# Substitutions in an antibody Fv directed at a paired amphipathic helix protein

The target is a paired amphipathic helix protein from Trifolieae, possibly a single domain of it.

Target sequence: MKRIYADRPVIDHAYVSEYMHKLKDRFLNAPHVFPSFINIVSSYLHGEKSFDVVIREVGLLFEGNGDDLIDELNNWFSS

Starting design: VH: QVQLQQPGAEVVKPGASVRLSCKASGYTFTSYYINWVKQRPGQGLEWIGNIYPANGKTNHNEKFKSKATLTADTSSSTAYMQLSSLTSDDSAVYYCARGNKLVGSSDYWGQGTTLTVSS VL: DVQMTQSPASLSVSVGETVTITCRASENIRGDLAWYQQKQGKSPQLLVYAADTLQAGVPSRFSGSGSGTQYSLKINSLQSEDFGSYYCQHADYRSSTFGSGTKLEIK

Modelled complex:
């Protein structure tokens, strides 16, 4: 299902900081996840990837270990 | 390739103002912070502040809040730092560096501008 | 403002030795710590971010560790190109502080 677009709000930096800390902590035993996530999301922020592609790639990256983090990411970009 | 181009040197008189430039290329200028860092001769690194070019929002080290004004011109992919009321204490190398929006570290640095404040 | 206490201020060591540089934050910084190398006359270069994540292209003999208020940069099997100055940074885009630096010199 396509997300309905509105003007994207400026991302709250405090929210992003907390998200990134949570992500790093969740994947301490999979250290490639943190830098890979940064690359995937940076591509979306630069307009290089669609949101659907980002969610799919992050889903593959997390291998089922971050459903709550994916839910947050969906809410982050849905507004 | 990501590049941040800075003039090599500037010489100015005490009491004047100067505007230092940082021209970005090889990436989307509006999607990253530009940090500014001071280094006096033989001294360590000191964070001045940054700007997010997409919206012009700035953050400052309190020490530099009245000294440094940070701006960006998105049409030319150039960040600027204006230093006012220059004294000899302002003589230093000034770096610009690219900051990732998701983390606070600076992954690419300019070559620095050596500012000399001299009568 | 977070204060960063970096030690030692200088080290004189030989090629092949293992070096540890430490950085203490005045409060818990939750791993928001970066390490930079600056060779004489050059710009700083990022080595480690988020306390322990190695920047792409940085040799694996460099490693970062720590949490809370205590952080370290370790250099195994020091090479001749590793001499220079090293800085830690509390890396927060809203407010940032560098450590005072560590000068690493050849013995």
């Amino acid at each position: 299902m396509k997300r309905i677009y509105a003007d994207r709000p400026v991302i709250d930096h405090a929210y992003v900081s907390e998200y990134m800390h949570k992500l790093k902590d969740r994947f301490l035993n999979a250290p490639h996840v943190f830098p890979s996530f940064i690359n995937i999301v940076s591509s979306y922020l630069h307009g290089e990837k669609s949101f659907d592609v980002v969610i799919r790639e992050v889903g593959l990256l997390f291998e089922g270990n971050g459903d709550d983090l994916i839910d947050e990411l969906n809410n982050w970009f849905s507004s | 390739q990501v590049q941040l181009q800075q003039p090599g040197a500037e010489v100015v008189k005490p009491g004047a103002s100067v505007r230092l430039s940082c021209k970005a290329s090889g990436y989307t200028f509006t999607s990253y912070y530009i940090n500014w860092v001071k280094q006096r001769p033989g001294q360590g690194l000191e964070w001045i502040g940054n700007i997010y070019p997409a919206n012009g929002k700035t953050n400052h080290n309190e020490k530099f809040k009245s000294k440094a004004t940070l701006t960006a011109d998105t049409s030319s992919s150039t960040a600027y730092m204006q230093l006012s009321s220059l004294t000899s204490d302002d003589s230093a190398v000034y770096y610009c560096a690219r900051g990732n929006k998701l983390v606070g570290s600076s992954d690419y640095w300019g070559q620095g501008t050596t500012l000399t404040v001299s009568s | 403002d977070v204060q960063m206490t970096q030690s030692p201020a200088s080290l004189s060591v030989s090629v092949g030795e293992t070096v540890t540089i430490t950085c203490r934050a005045s409060e818990n910084i939750r791993g928001d710590l970066a390490w930079y190398q600056q060779k004489q006359g050059k710009s700083p270069q990022l080595l480690v971010y988020a306390a322990d994540t190695l920047q792409a292209g940085v040799p694996s003999r460099f490693s970062g560790s720590g949490s809370g208020t205590q952080y370290s940069l370790k250099i195994n099997s020091l090479q001749s190109e590793d001499f220079g100055s090293y800085y830690c940074q509390h890396a927060d885009y809203r407010s940032s502080t560098f450590g005072s630096g560590t000068k690493l010199e050849i013995k």

All structures and effects on binding described here are computed predictions, not laboratory measurements.

## 1. H:Leu102 to Glu

Changing H:Leu102 to Glu is predicted to be harmful. (H: and L: mark the binder's heavy and light chains, each numbered sequentially; unprefixed residues belong to the target.) The CDR-H3 leucine rests against Met20, Ile38 and Val41, whereas the variant cannot be placed reliably. Burying a carboxylate among these nonpolar side chains is probably costly, and the starting sequence remains the working design.

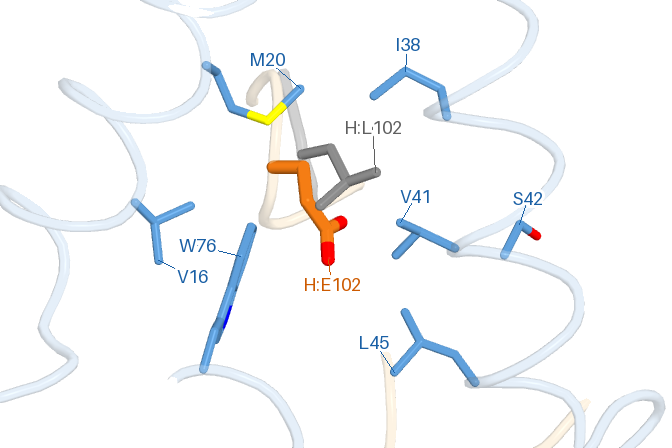
H:Leu102 to Glu near Met20, Ile38 and Val41, with the old side chain gray, the new one orange and target residues blue. Dashes in these pictures mark polar contacts in a single prediction; the description keeps to bonds found in a majority of the models.

## 2. H:Asn55 to Gly and L:Asp32 to Asn

Substituting H:Asn55 to Gly and L:Asp32 to Asn gives a poorer predicted binder, which is set aside. H:Asn55 in CDR-H2 has no consistent target contact, while L:Asp32 in CDR-L1 hydrogen-bonds to His21. The variant's binding mode is uncertain. A neutral amide may partner the histidine less well, although glycine could also loosen its own loop.

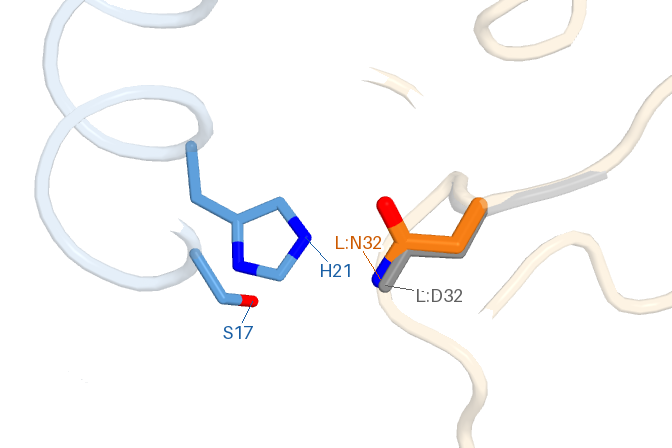
L:Asp32 to Asn beside Ser17 and His21, with the variant superimposed on the earlier pose.

## 3. L:Ala50 to Gln

L:Ala50 to Gln is expected to reduce affinity. This CDR-L2 alanine fits against Lys24 and Phe34, and no dependable pose emerges with glutamine. There may be too little room for a longer, polar side chain, so alanine stays.

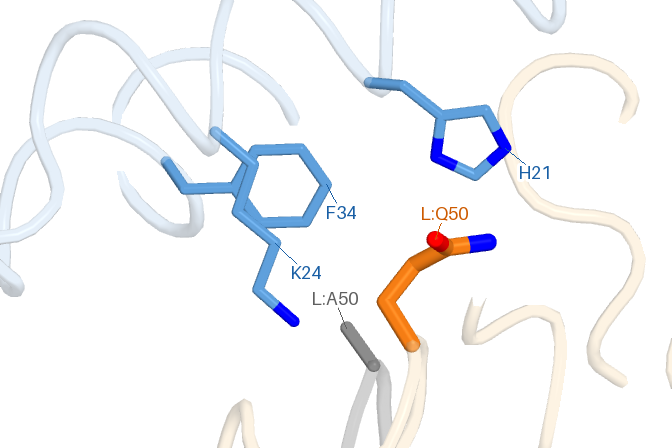
L:Ala50 to Gln near His21, Lys24 and Phe34.

## 4. L:Thr53 to Phe

L:Thr53 to Phe is predicted to be helpful. The CDR-L2 threonine hydrogen-bonds to Lys24 and touches Pro35. Phenylalanine gives up that bond but lies against Lys24, Phe34 and Pro35, and the broader nonpolar contact appears to outweigh the loss here. This variant becomes the working design.

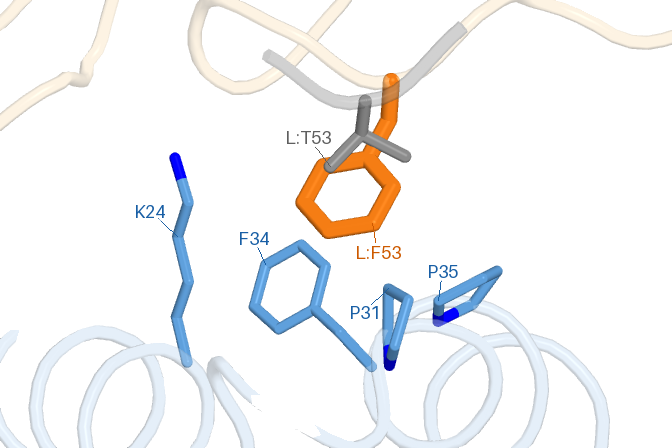
L:Thr53 to Phe among Lys24, Pro31, Phe34 and Pro35.

## 5. H:Tyr32 to Trp and H:Leu102 to Asn

Combining H:Tyr32 to Trp with H:Leu102 to Asn yields a much poorer predicted binder, and neither is kept. In the working design the CDR-H1 tyrosine only grazes Ser42, while the leucine contacts Met20, Ile38, Val41 and Trp76. The variant has no reliable placement. A polar group in that hydrophobic pocket is the likelier cause, echoing variant 1, though the bulky tryptophan may contribute.

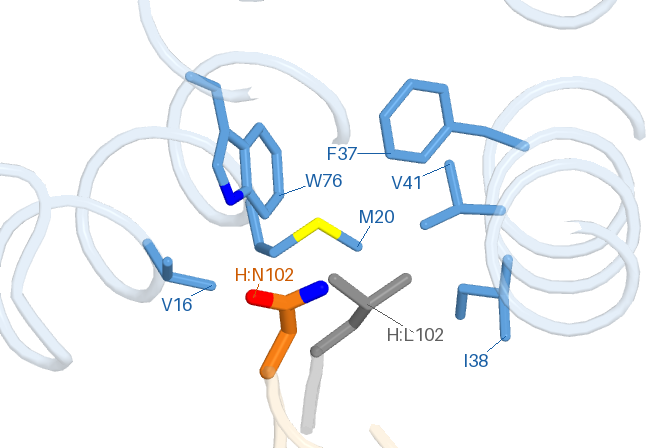
H:Leu102 to Asn near Met20, Ile38, Val41 and Trp76, with the variant overlaid on the earlier pose.

## 6. H:Lys101 to Phe and L:Tyr93 to Phe

Together, H:Lys101 to Phe and L:Tyr93 to Phe are expected to enhance affinity greatly. The CDR-H3 lysine scarcely reaches Val16, whereas phenylalanine meets Ile11, Leu45 and Trp76, and neighbouring H:Leu102 gains Phe37. In CDR-L3, either ring at L:93 rests on His13. The added hydrophobic burial points to H:Phe101 as the main contributor, though it is not tested alone. Both enter the working design.

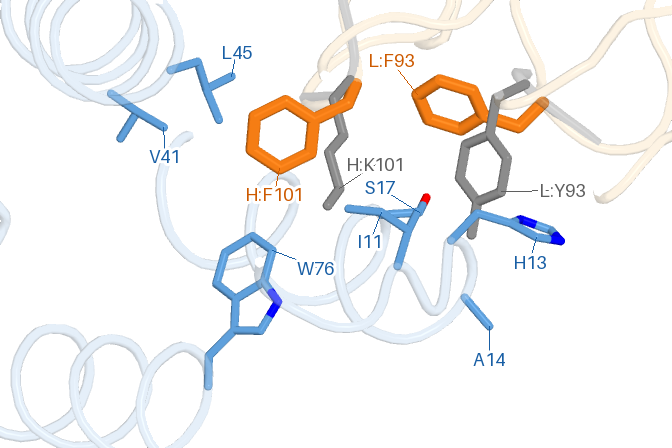
H:Lys101 to Phe and L:Tyr93 to Phe, with Ile11, His13, Leu45 and Trp76.

## 7. H:Ser31 to Ala and L:Tyr49 to Ser

The pairing of H:Ser31 to Ala and L:Tyr49 to Ser is predicted to be very harmful. In CDR-H1, alanine loses the serine's hydrogen bond to Arg8 and most of its contact with Leu45. At framework position L:49, serine cannot reach Phe34 and Ile38 as tyrosine does. H:Val103 also leaves Phe34, and new contacts elsewhere, including two with His13, apparently fail to compensate. Either substitution could be responsible, and both are discarded.

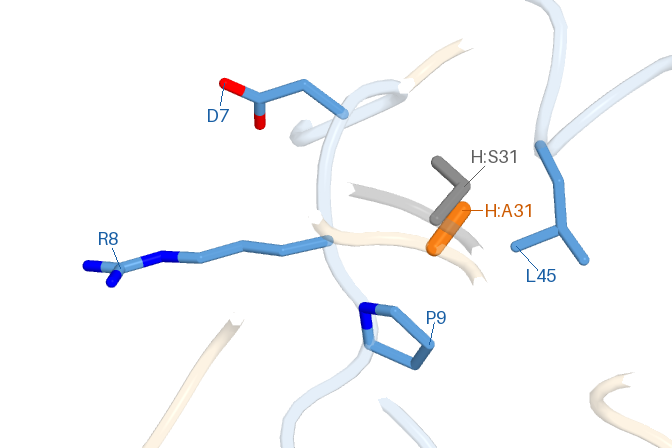
H:Ser31 to Ala near Arg8 and Leu45.

## 8. L:Phe53 to Thr and L:Arg94 to Ser

L:Phe53 to Thr with L:Arg94 to Ser is predicted to be harmless. Threonine recovers the Lys24 hydrogen bond but loses Phe34, while the CDR-L3 serine still touches His13 without arginine's hydrogen bond. The contacts do not explain why reversing variant 4 costs nothing evident here. The working design is unchanged.

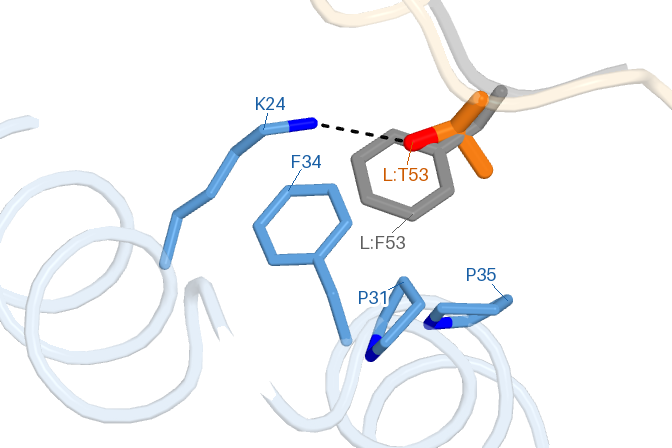
L:Phe53 to Thr beside Lys24, Phe34 and Pro35.

## 9. L:Tyr49 to Val and L:Phe93 to Ser

Introducing L:Tyr49 to Val and L:Phe93 to Ser is expected to reduce affinity sharply, so neither is retained. Valine loses the tyrosine's contacts with Phe34 and Ile38, and serine only brushes His13, although H:Val103 picks up Ile38. Alongside variant 7, this suggests that L:49 needs a ring's reach, which a short hydrophobic side chain cannot supply.

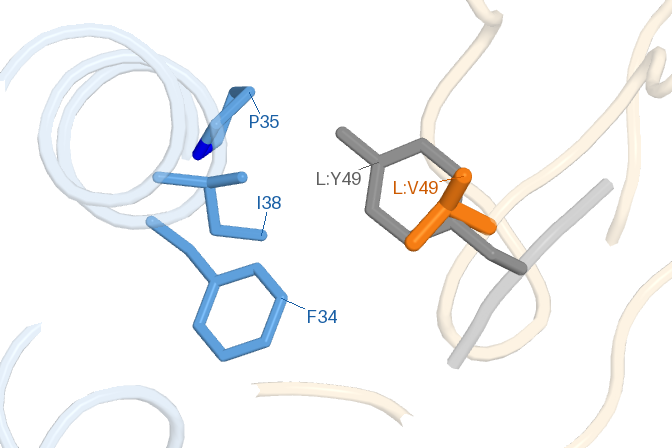
L:Tyr49 to Val near Phe34, Pro35 and Ile38.

## 10. H:Lys57 to Glu and H:Leu102 to Phe

H:Lys57 to Glu plus H:Leu102 to Phe makes a better predicted binder. The CDR-H2 lysine has no lasting contact, and glutamate only skims His13. Phenylalanine keeps the leucine's contacts with Met20, Phe37, Ile38 and Val41, exchanging Trp76 for Leu45. The larger ring plausibly fills the pocket more completely, though the charge reversal may also matter. Both are carried into the working design.

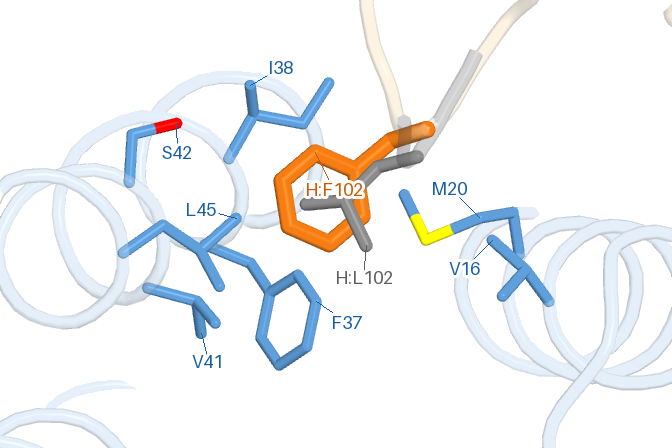
H:Leu102 to Phe among Met20, Phe37, Ile38, Val41 and Leu45.

## 11. H:Thr28 to Glu and L:Phe93 to Ser

Expected affinity is about the same with H:Thr28 to Glu and L:Phe93 to Ser, which are not adopted. The CDR-H1 glutamate preserves contact with His46 and adds a salt bridge to Arg3, while serine again largely withdraws from His13. Either the effects cancel or both are small; the latter would implicate L:Val49 in variant 9.

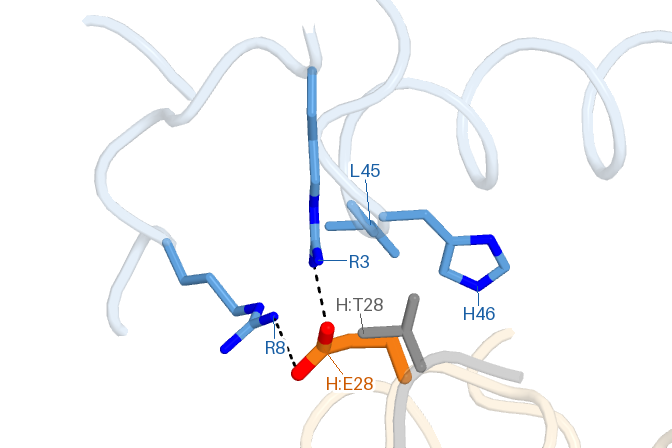
H:Thr28 to Glu near Arg3 and His46.

## 12. H:Thr28 to Asn and L:Arg30 to Tyr

H:Thr28 to Asn together with L:Arg30 to Tyr is predicted to be harmful. Asparagine touches His46 just as threonine does. In CDR-L1, however, tyrosine still lies against His21 but loses arginine's hydrogen bond to it and the salt bridge to Glu18. These polar losses offer the likeliest explanation, and the working design stands.

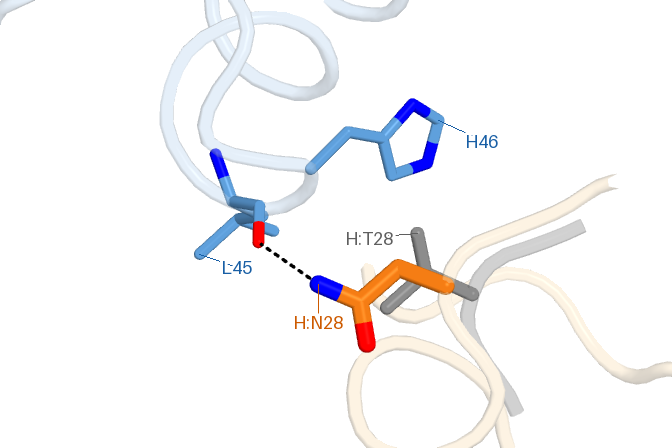
H:Thr28 to Asn beside Leu45 and His46.

## 13. H:Phe102 to Tyr and L:Arg30 to Gln

With H:Phe102 to Tyr and L:Arg30 to Gln, the design is a far poorer predicted binder. Tyrosine retains only Met20 from the phenylalanine's pocket, perhaps because its hydroxyl resists burial. Glutamine touches His21 but makes neither of arginine's polar bonds, and H:Ser31 loses its hydrogen bond to the Leu45 backbone. Both substitutions may contribute, and both are dropped.

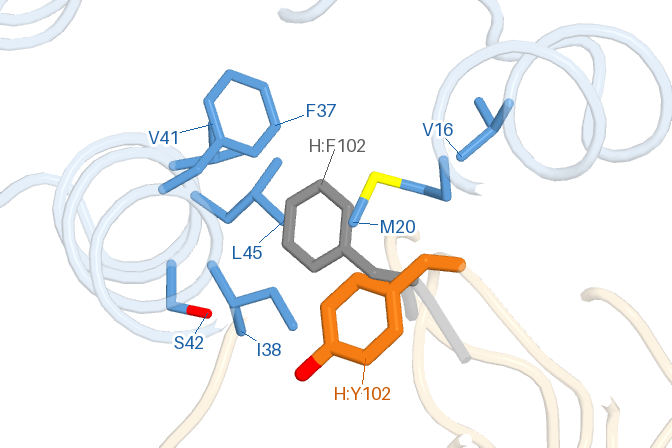
H:Phe102 to Tyr near Met20, Phe37, Ile38 and Val41.

## 14. L:Arg30 to Ile and L:Phe53 to Leu

L:Arg30 to Ile and L:Phe53 to Leu are jointly expected to reduce affinity severely, and are not kept. The binder shifts: position L:30 leaves Glu18 and His21 for Lys24, Leu28 and Phe34, while L:53 moves from Lys24, Pro31, Phe34 and Pro35 to Ile38 and Asn39. CDR-H1 loses its hold on Leu45 and His46. Since L:53 tolerates threonine in variant 8, the arginine may be what helps fix the orientation.

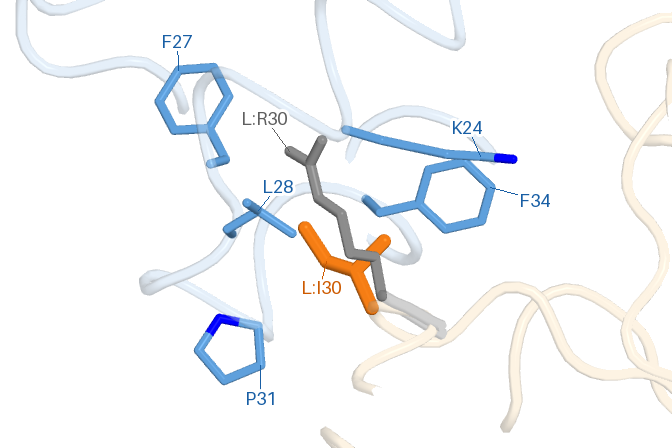
L:Arg30 to Ile near Lys24, Leu28 and Phe34, with the old binder superimposed on the new pose.

## 15. H:Phe101 to Tyr and L:Tyr49 to Phe

The exchanges H:Phe101 to Tyr and L:Tyr49 to Phe are predicted to be harmless. H:Tyr101 maintains contact with Val16 and Leu45 and adds Trp76, while L:Phe49 touches Phe34 and Ile38 lightly, where tyrosine sits firmly on Phe34. At both positions the ring seems to matter more than the hydroxyl. With no clear gain, the working design remains.

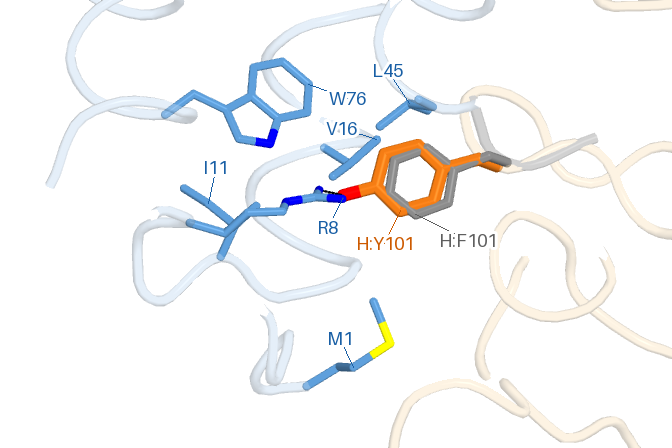
H:Phe101 to Tyr near Val16, Leu45 and Trp76.

## 16. H:Tyr32 to Ala

H:Tyr32 to Ala leaves expected affinity essentially unchanged and is not carried forward. Alanine loses the tyrosine's hydrogen bond and packing with His46. However, H:Thr28 now bonds to the His46 backbone, and H:Ser31 switches its hydrogen bond from Leu45 to His46, so neighbouring residues apparently compensate.

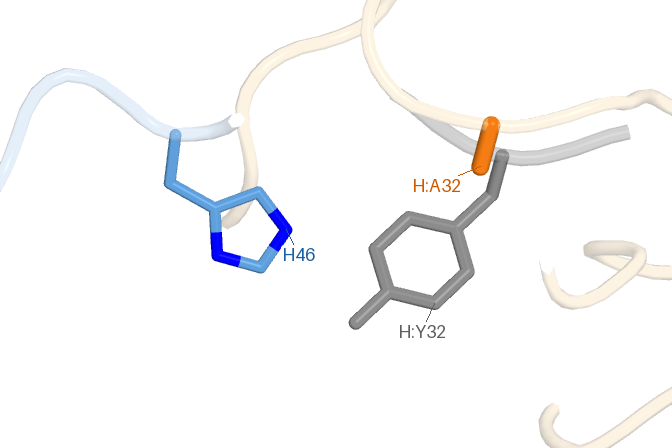
H:Tyr32 to Ala beside His46.

## The final design and the target's preferences

The best design is variant 10, a far better predicted binder than the start, with a confidently modelled interface. It carries H:Lys57 to Glu, H:Lys101 to Phe, H:Leu102 to Phe, L:Thr53 to Phe and L:Tyr93 to Phe.

Final design: VH: QVQLQQPGAEVVKPGASVRLSCKASGYTFTSYYINWVKQRPGQGLEWIGNIYPANGETNHNEKFKSKATLTADTSSSTAYMQLSSLTSDDSAVYYCARGNFFVGSSDYWGQGTTLTVSS VL: DVQMTQSPASLSVSVGETVTITCRASENIRGDLAWYQQKQGKSPQLLVYAADFLQAGVPSRFSGSGSGTQYSLKINSLQSEDFGSYYCQHADFRSSTFGSGTKLEIK

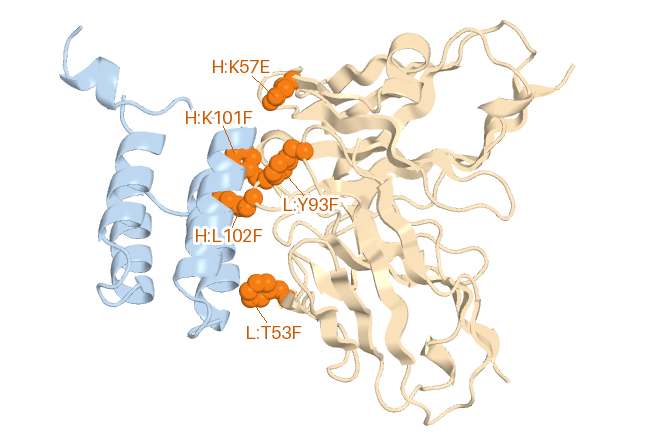
The final complex, with the target pale blue, the binder pale orange and side chains that differ from the start as orange spheres.

The predictions favor a hydrophobic CDR-H3 against the target's helices: Phe or Tyr at H:101, over Val16 and Leu45, and Phe at H:102, among Met20, Phe37, Ile38, Val41 and Leu45. Around Phe34 they favor an aromatic ring at L:49 and a small residue at L:50, with a context-dependent benefit from Phe at L:53. At the polar edge, they support keeping L:Arg30 for Glu18 and His21 and L:Asp32 for His21; L:Asp52 forms a salt bridge to Lys24 but is never varied. Positions H:28, H:32, L:93 and L:94 appear more permissive.

Because most substitutions come in pairs, many of these assignments are inferences. The predictions argue against charged or polar groups at H:102, even a tyrosine hydroxyl, and against shortening L:49, enlarging L:50 or removing the positive charge at L:30.